# Shaping a nanobody against a VgrG3-like spike domain

A tyrosine on one of the target's helices is the landmark of this site, with the first and third binding loops (CDR1 and CDR3) of the starting nanobody gathered around it. The target is the VgrG3-like C-terminal domain of a type VI secretion spike protein from Selenomonadales.

Target sequence: MKLGDLSAKYESNGDPGAISSGEGDAGGVSYGAYQFAANAGVPGQFVAWLKQIGYLYADELAEAGVPGCDEFSDAWLRAAARDPDGFLAAQHEFVRQSYYEPAREQALAAGINIDGCSFALQNVVWSAAVQYGAYYVKELFEDAATQLGVTSAADADDAALIQAIYDVRASDEWTTGSPELRPGLIARFEAECRDALAALDSE

Starting nanobody: EVQLVESGGGVVQPGGSLRLSCVASRIDFDNLIIAWYRQTPGNQRDWLATIAVLGGFTYADSVKGRFTVSRDNAKNTVYLQMNSLRPEDTALYYCRDWRPKYWGQGTLVTVSS

Here is the predicted structure of the unmutated complex.
């Protein structure tokens, strides 16, 4: 398991060239391994970041029009076809810098140094970061600690903490913003929790 | 902690369109889930839509296909594009971070001839 794999199968199963139609969907067209939604502005931010780091196909993407249009989608497919491993690595690093690192800092603010934890728990933090964003990760760890009856998440072993985090994510309070998707989210969280605990046991 | 201010409400005819804005005063806006709600007098607030940080977007069935959310992180702004408006869409509209502790003033949308 690589960092980000825990949530990847609920995104695009790691395909850097994946493009999903936004028909009937709020997000519009979504791009890549992490399904960057055009209506969230993420593909444009990613392209700007690609230019900053000097990615080989960044200018082609930047010049291909607005994310969501056919010209941009064609440019995305070309980048993925020409450089599948490099394009995937760029998508992964963008997510790591923009979402995972801020989430790790929020966990630290809740009293837990994620770098010193199991790789399974690091993947759980990644999963929360890509779903909720980093802003809510401190609260997620605090709610998990409360459910476990401990003062700090750092006082729980990783298996108990992983289970508590997924119980919190499945709660009514943490699914309020997605009430019509709640049954699917609960099913996902139960499966993802099993995967995380299995990964922990293999460490 | 998070300050979110709605604007763009007004009076519009049935079948018309209106775009609401929600401006945040946070530096880490990119990592903030935003949701839209509306409320008619004497009723509970109804959830309308959630815009996630990467791409987890959801809509209530009552607005699916007519309303679209989007965000412009460079402007710390979320938009609610409302099309094919109906008189029953008349309400006070709120944007909030996904886990709100209290509500602001909202922006009023009136759909009438």
């Amino acid at each position: 398991m690589k960092l980000g794999d825990l949530s990847a199968k609920y995104e695009s199963n790691g395909d850097p060239g994946a493009i999903s139609s936004g028909e009937g969907d709020a997000g519009g067209v979504s791009y890549g391994a992490y399904q960057f939604a055009a209506n969230a502005g993420v593909p444009g931010q990613f392209v700007a970041w690609l230019k900053q780091i000097g990615y080989l196909y960044a200018d082609e993407l930047a010049e291909a029009g607005v994310p969501g249009c056919d010209e941009f989608s064609d440019a995305w497919l070309r980048a993925a076809a020409r450089d599948p491993d490099g394009f995937l690595a760029a998508q992964h690093e963008f997510v790591r810098q923009s979402y995972y690192e801020p989430a790790r800092e929020q966990a630290l603010a809740a009293g837990i140094n994620i770098d010193g934890c199991s790789f399974a728990l690091q993947n759980v933090v990644w999963s929360a970061a890509v779903q909720y964003g980093a802003y809510y990760v401190k609260e997620l760890f605090e709610d998990a600690a409360t459910q476990l009856g401990v003062t700090s998440a750092a006082d729980a072993d990783d298996a108990a903490l992983i289970q508590a985090i997924y119980d919190v994510r499945a709660s009514d309070e943490w699914t309020t913003g997605s009430p019509e998707l709640r049954p699917g989210l609960i099913a996902r969280f139960e499966a993802e929790c099993r995967d995380a605990l299995a990964a922990l046991d293999s460490e | 902690e998070v300050q979110l201010v709605e604007s763009g409400g007004g009076v519009v005819q049935p079948g018309g369109s209106l775009r609401l804005s929600c401006v945040a005063s946070r530096i880490d806006f990119d990592n903030l889930i935003i949701a839209w709600y509306r409320q008619t007098p004497g009723n509970q607030r109804d959830w309308l839509a959630t815009i996630a940080v990467l791409g987890g977007f959801t809509y209530a069935d009552s607005v699916k296909g007519r309303f679209t959310v989007s965000r412009d992180n460079a402007k710390n702004t979320v938009y609610l594009q409302m099309n094919s408006l109906r008189p029953e869409d008349t309400a006070l509209y709120y944007c909030r971070d996904w886990r709100p502790k209290y509500w602001g003033q909202g922006t009023l949308v009136t759909v009438s001839s």

Every structure and effect described here was predicted by a model, and none was checked by experiment. Numbering runs sequentially along each chain and follows no antibody scheme. The landmark is target Tyr136, and all replacements were in the nanobody. Each mutant was built on and compared with the working design, the best up to that point.

## Leu32 to Ile, Thr50 to Tyr, Phe57 to Gln, Trp98 to Gln

Leu32 and Trp98 lay against the target's aromatic patch around Tyr136, Thr50 hydrogen-bonded to the target's Gly177 backbone, and Phe57 covered target residues including Ala26 and Ala37. Computed binding went down, and no reliable pose emerged. Trading two aromatic rings for glutamines may have cost too much packing.

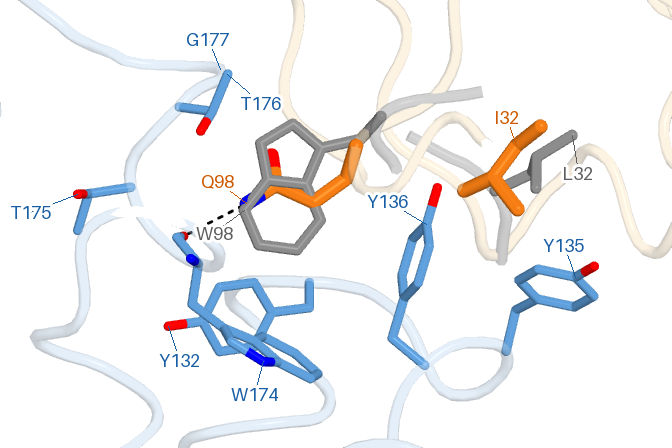
Trp98 to Gln and Leu32 to Ile near target Tyr132, Tyr135 and Tyr136, with old side chains gray, new ones orange and target residues blue. Each close-up shows one of several predicted models, with close polar atoms joined by dashes; the discussion ignores those that don't recur across predictions.

## Asn31 to Trp, Ile33 to Tyr, Asp97 to Trp, Trp98 to Gln

Asn31 hydrogen-bonded to the target backbone at Ala134 and Tyr135, while Ile33 and Trp98 rested on target Tyr132 and Tyr136, and Asp97 grazed the latter. The predicted effect was negative. The model could not place this mutant with confidence, perhaps because three new aromatics crowded the patch.

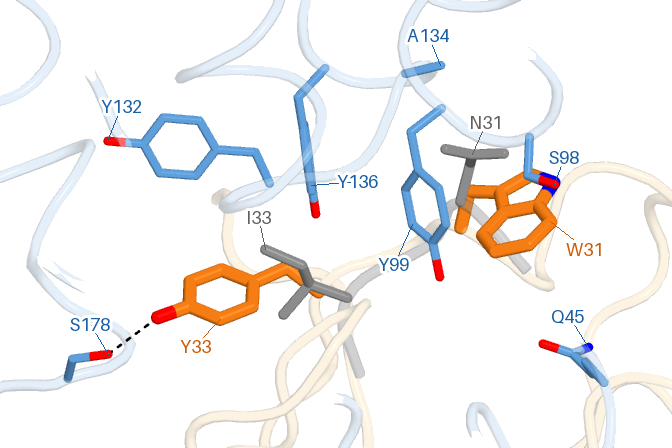
Asn31 to Trp and Ile33 to Tyr beside target Tyr132, Ala134 and Tyr136.

## Phe57 to Leu

In CDR2, Phe57 spread across target Ala26, Gly27, Ala37, Asn39 and Ala40. Its replacement was predicted to be neutral. Leucine kept only Asn39, while nanobody Ile51 picked up Ala40, so the broad ring seemed dispensable.

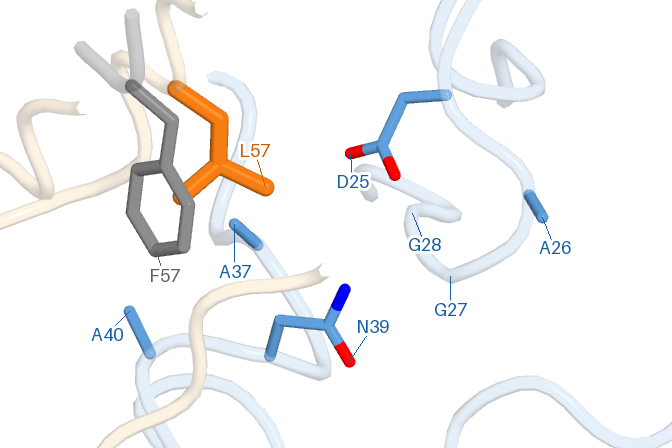
Phe57 to Leu near target Ala26, Ala37, Asn39 and Ala40.

## Leu54 to Trp, Arg99 to Val

Leu54 occupied a hydrophobic pocket formed by target Phe36, Val42, Tyr99 and Val130. Nanobody Arg99 made salt bridges to target Glu139 and Glu173. Computed binding fell sharply, leaving no dependable pose. An overfilled pocket, the lost charge or both could have been responsible.

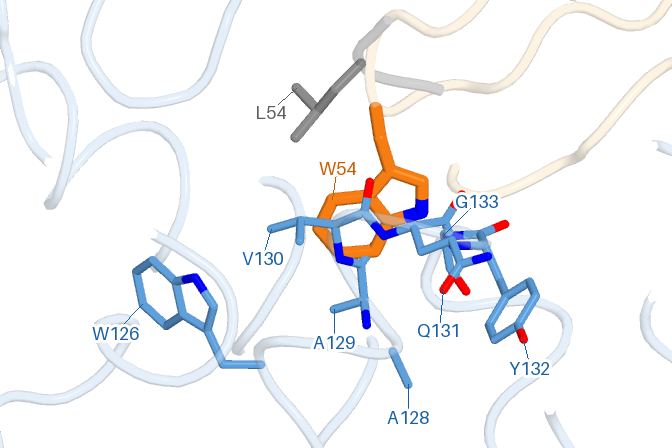
Leu54 to Trp near target Val130 and Tyr132, overlaid on the earlier pose.

## Leu54 to Pro, Gly55 to Asn

Leu54 also made a backbone hydrogen bond with target Ala37, which Gly55 just brushed. This pair was predicted to be strongly deleterious, and its placement was uncertain. Proline has no backbone NH to donate, and losing glycine may have strained the turn.

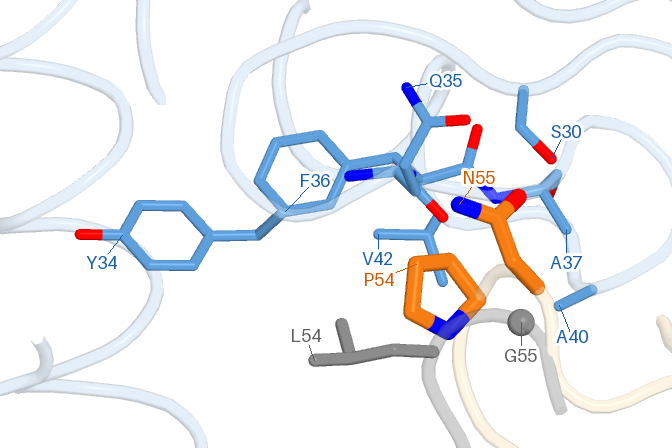
Leu54 to Pro and Gly55 to Asn near target Phe36 and Ala37, overlaid on the earlier pose.

## Thr58 to Ser, Trp98 to Phe

Thr58 touched target Leu181, and Trp98 contacted target Tyr132, Tyr136, Trp174 and Gly177. Computed binding went up, making this the working design. Serine retained Leu181 and phenylalanine retained the aromatic partners. A smaller ring apparently sufficed, though neither replacement was tried alone.

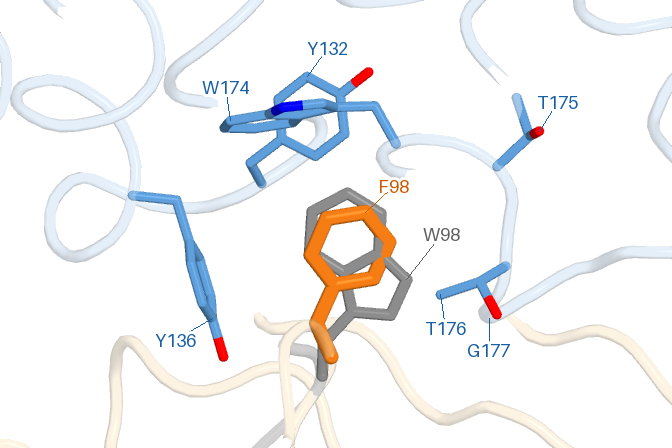
Trp98 to Phe among target Tyr132, Tyr136 and Trp174.

## Leu54 to Ile, Phe57 to Ile

Leu54 now sat against target Phe36, Tyr99 and Val130, with Phe57 still spanning the surface around target Ala37. The predicted effect was positive, and both replacements were kept. Ile54 held the pocket and restored the backbone bond to Ala37, Ile57 touched only Ala37, and framework Val69 gained a backbone bond to target Asn39. The β-branched side chains may have steadied the loop.

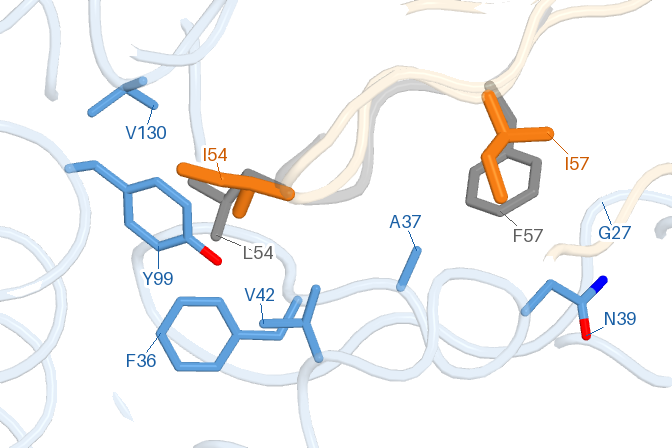
Leu54 to Ile and Phe57 to Ile with target Phe36, Ala37, Tyr99 and Val130.

## Pro100 to Ser

Pro100, in CDR3, had no lasting contact with the target. The replacement was predicted to be beneficial and was carried forward. Serine made no steady contact either, although nanobody Ser58 gained a hydrogen bond to target Ser178. The benefit was presumably indirect, perhaps through a more relaxed loop.

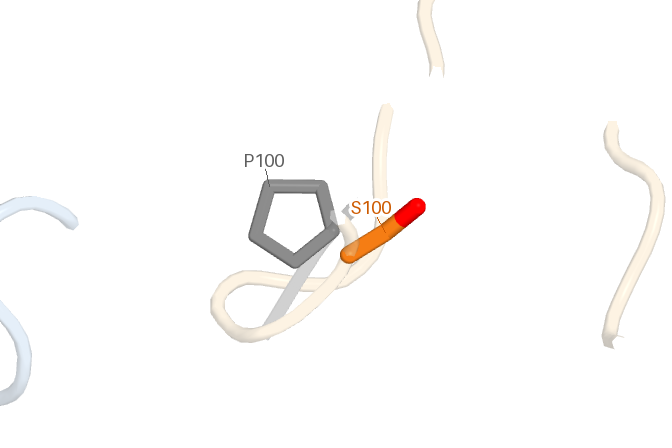
Pro100 to Ser, with no target residue near enough to draw.

## Ser58 to Thr, Arg99 to Leu

Ser58 bonded to target Ser178, while Arg99 lay along target Tyr136 and Trp174 and now paired with target Glu139 and Asp143. Computed binding dropped steeply. Thr58 lost its hold, Leu99 kept only Tyr136, and several CDR2 and framework contacts disappeared. Removing a cation from an acidic patch was the likelier cause, since earlier designs had accommodated Thr58.

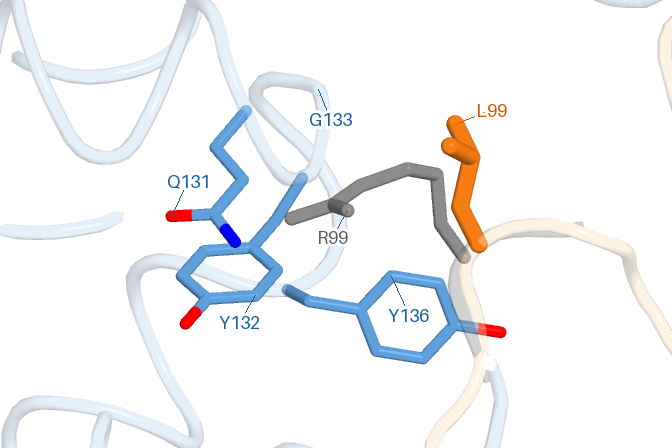
Arg99 to Leu near target Tyr132 and Tyr136, with the old binder overlaid on the new pose.

## Ile33 to Phe, Ile51 to His, Phe98 to Leu, Arg99 to Lys

Ile33, Phe98 and Arg99 surrounded target Tyr136, and Ile51 rested on target Ala40. The predicted effect was strongly negative. Yet most packing survived, His51 added a hydrogen bond to target Asn39, and Lys99 made salt bridges with target Asp143 and Glu173. Arginine's bond to the Glu173 backbone was lost, but the contacts did not readily explain so large a fall.

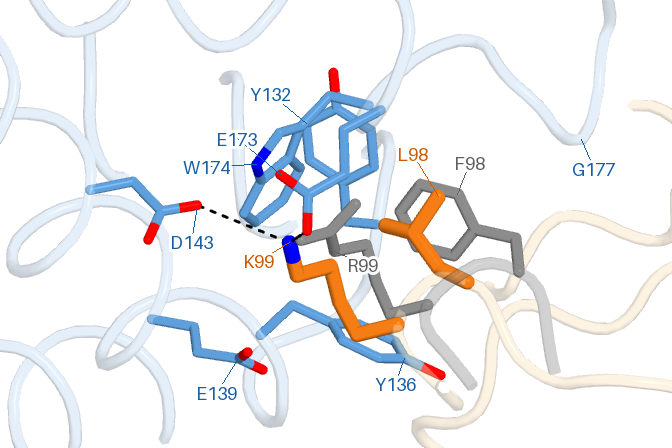
Arg99 to Lys and Phe98 to Leu near target Tyr136, Glu139, Asp143 and Glu173.

## Ile27 to Gln, Ile33 to Val, Thr50 to Ser, Tyr59 to Phe

These residues met target Tyr135 (lightly), the Tyr132 and Tyr136 pair, Gly177 and Asp25, respectively. Computed binding hardly moved, and the working design stood. Gln27 made no steady contact and Phe59 shifted to target Ala26. Val33 and Ser50 preserved their predecessors' hydrogen bonds, which probably made the trimming tolerable.

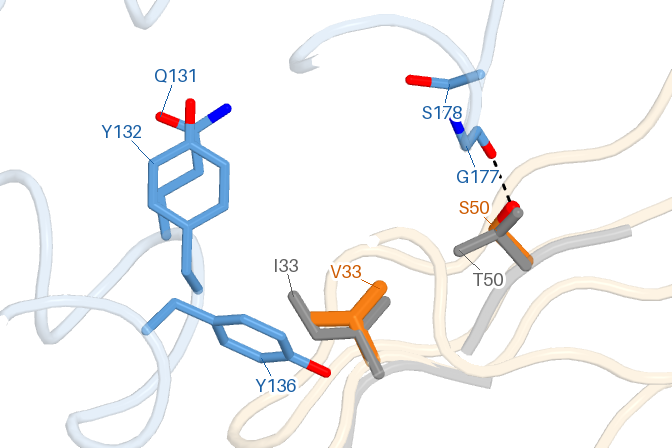
Ile33 to Val and Thr50 to Ser near target Tyr132, Tyr136 and Gly177.

## Ile33 to Val, Ile54 to Val

Ile33 leaned on target Tyr132 and Tyr136, and Ile54 filled the pocket at target Phe36. The pair was predicted to be neutral and was not adopted. Both valines reproduced the isoleucine contacts, suggesting that the extra carbon contributed little.

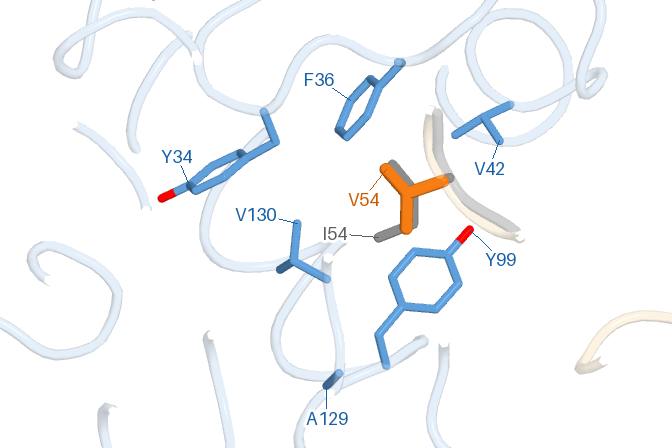
Ile54 to Val among target Phe36, Tyr99 and Val130.

## Ile51 to Ala, Gly55 to Lys

Ile51 contacted target Ala40, and Gly55 skimmed target Gln35 and Ala37. Computed binding went down. Lys55 gained a salt bridge to target Glu11, but Ala51 lost contact and nanobody Val53 left target Tyr99 and Gly133. The new charge pair apparently could not repay the disturbed CDR2 packing.

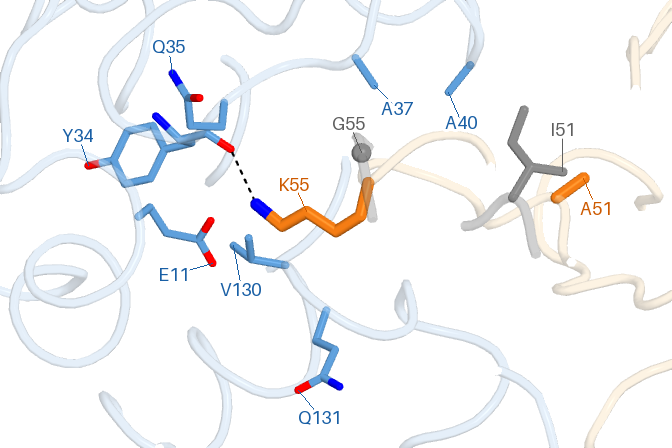
Gly55 to Lys and Ile51 to Ala near target Glu11, Tyr34 and Ala40.

## Phe29 to Ile, Asp30 to Ser, Asn31 to Lys, Ala52 to Gly

Phe29 and Asp30 had no steady target partners, Asn31 lay on target Tyr135, and Ala52 grazed target Ala40 and Gln131. The set was predicted to be beneficial and became the working design. The new residues made little contact, but nanobody Val53 reached target Tyr132, and framework Arg71 and Asn73 bonded to the Ala40 backbone. Closer seating or a more positive charge facing an acidic target may have helped, though no single replacement could be credited.

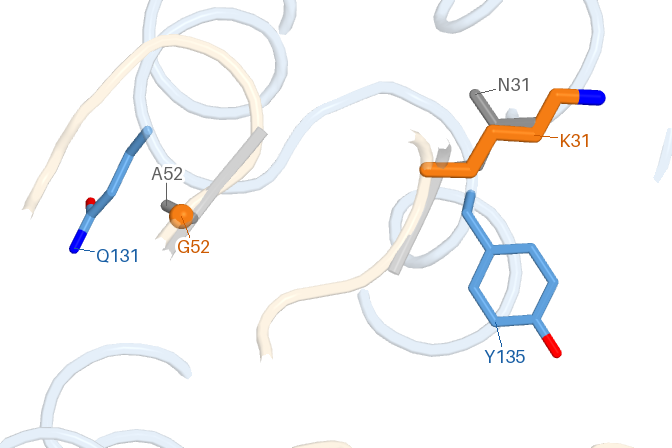
Asn31 to Lys and Ala52 to Gly near target Gln131 and Tyr135.

## Phe98 to Tyr

Phe98 nestled among target Tyr132, Tyr136 and Trp174. Adding a hydroxyl left computed binding about level, so phenylalanine stayed. Tyrosine reached target Gly177 and bonded to the Trp174 backbone, a gain perhaps offset by the cost of shedding water.

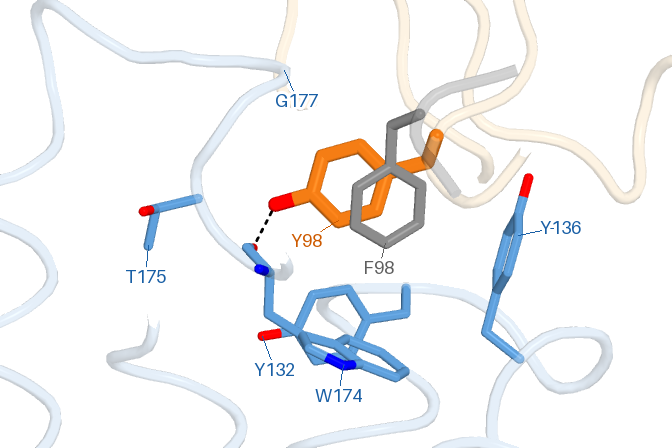
Phe98 to Tyr with target Tyr132, Tyr136, Trp174 and Gly177.

## Ile33 to Tyr, Ala35 to Asn, Gly52 to Asn, Asp97 to Gln

Ile33 and Asp97 both packed and hydrogen-bonded against target Tyr136, while Ala35 and Gly52 brushed target Gly177 and Ala40, respectively. The predicted effect was markedly negative. Asn35 found target Ser178 and Gln97 held Tyr136, but Tyr33 lost that tyrosine. The bonds from nanobody Trp47 and Thr50 to Gly177, and from Ile54 to target Ala37, also broke. Added bulk probably shifted the whole binding face.

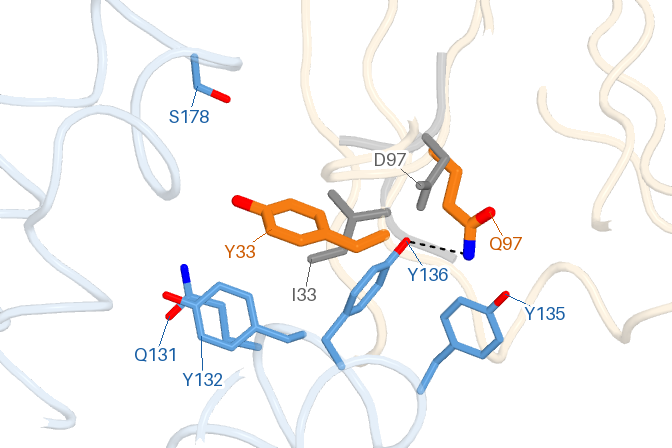
Ile33 to Tyr and Asp97 to Gln near target Tyr132, Tyr135 and Tyr136.

## Lys31 to Phe, Val53 to Tyr

Lys31 lightly touched target Tyr135 and Tyr136, and Val53 sat against target Tyr99, Tyr132 and Gly133. This mutant was predicted to be deleterious. Both rings kept the same partners, so the contacts offered no clear explanation.

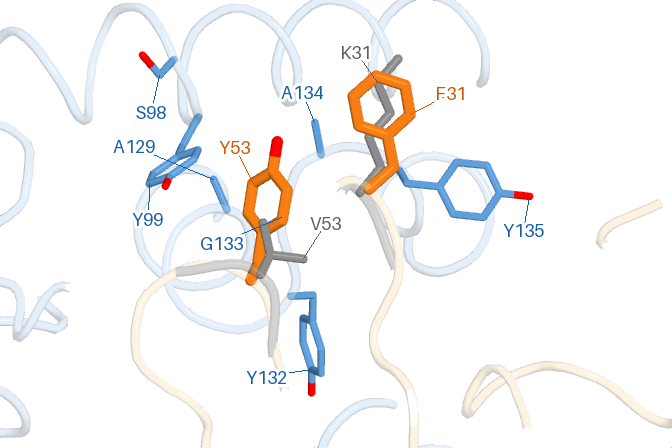
Val53 to Tyr and Lys31 to Phe near target Tyr99, Tyr132 and Tyr135.

## Ile33 to Leu, Val53 to Ile, Ile54 to Val, Gly55 to Asp

Ile33 and Val53 flanked target Tyr132, Ile54 held the pocket, and Gly55 lay near target Ala37. Computed binding went down severely, with no credible pose. Val54 had been tolerated before, which pointed to the other replacements. Asp55 was a plausible culprit, as it put a negative charge where lysine had reached target Glu11.

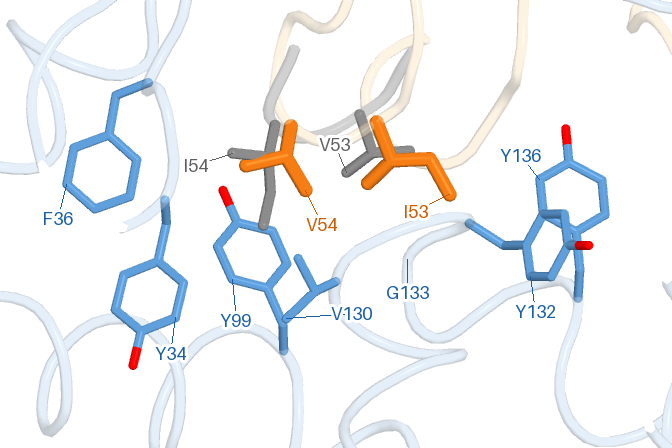
Ile54 to Val and Val53 to Ile near target Phe36, Tyr99 and Tyr132, overlaid on the earlier pose.

## What the target wants from a binder

The best design carried Ile29, Ser30, Lys31, Gly52, Ile54, Ile57, Ser58, Phe98 and Ser100. Its predicted binding was far better than the starting nanobody's, and its interface was modelled with confidence.

Final nanobody: EVQLVESGGGVVQPGGSLRLSCVASRIDISKLIIAWYRQTPGNQRDWLATIGVIGGISYADSVKGRFTVSRDNAKNTVYLQMNSLRPEDTALYYCRDFRSKYWGQGTLVTVSS

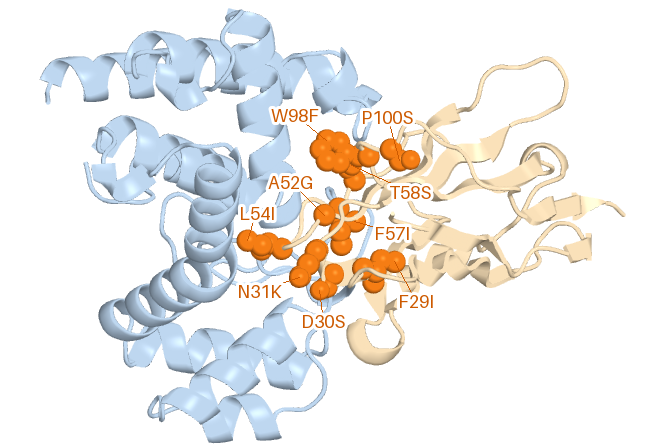
The final complex, with the target pale blue, the nanobody pale orange and side chains that differ from the start as orange spheres.

The predictions favored a compact β-branched residue at nanobody position 33 and phenylalanine or tyrosine at 98, both against target Tyr132 and Tyr136. They favored arginine at 99, facing target Glu139 and Asp143. In CDR2, isoleucine or valine at 54 suited the pocket of target Phe36, Tyr99 and Val130, with a small hydrophobic residue at 53, glycine at 55 and no need for a ring at 57. Nanobody Trp47 and a small hydroxyl residue at 50 held the target's Gly177 backbone, while framework residues 69 to 73 secured target Asn39 and Ala40. Serine was preferred to proline at 100.

The predictions argued against aromatics at 33 or 53, tryptophan or proline at 54, and replacing Gly55 or Arg99, although each of those changes was tried only alongside others. Overall, the model favored compact side chains that preserved backbone hydrogen bonds, and an added polar contact was no guarantee of better computed binding.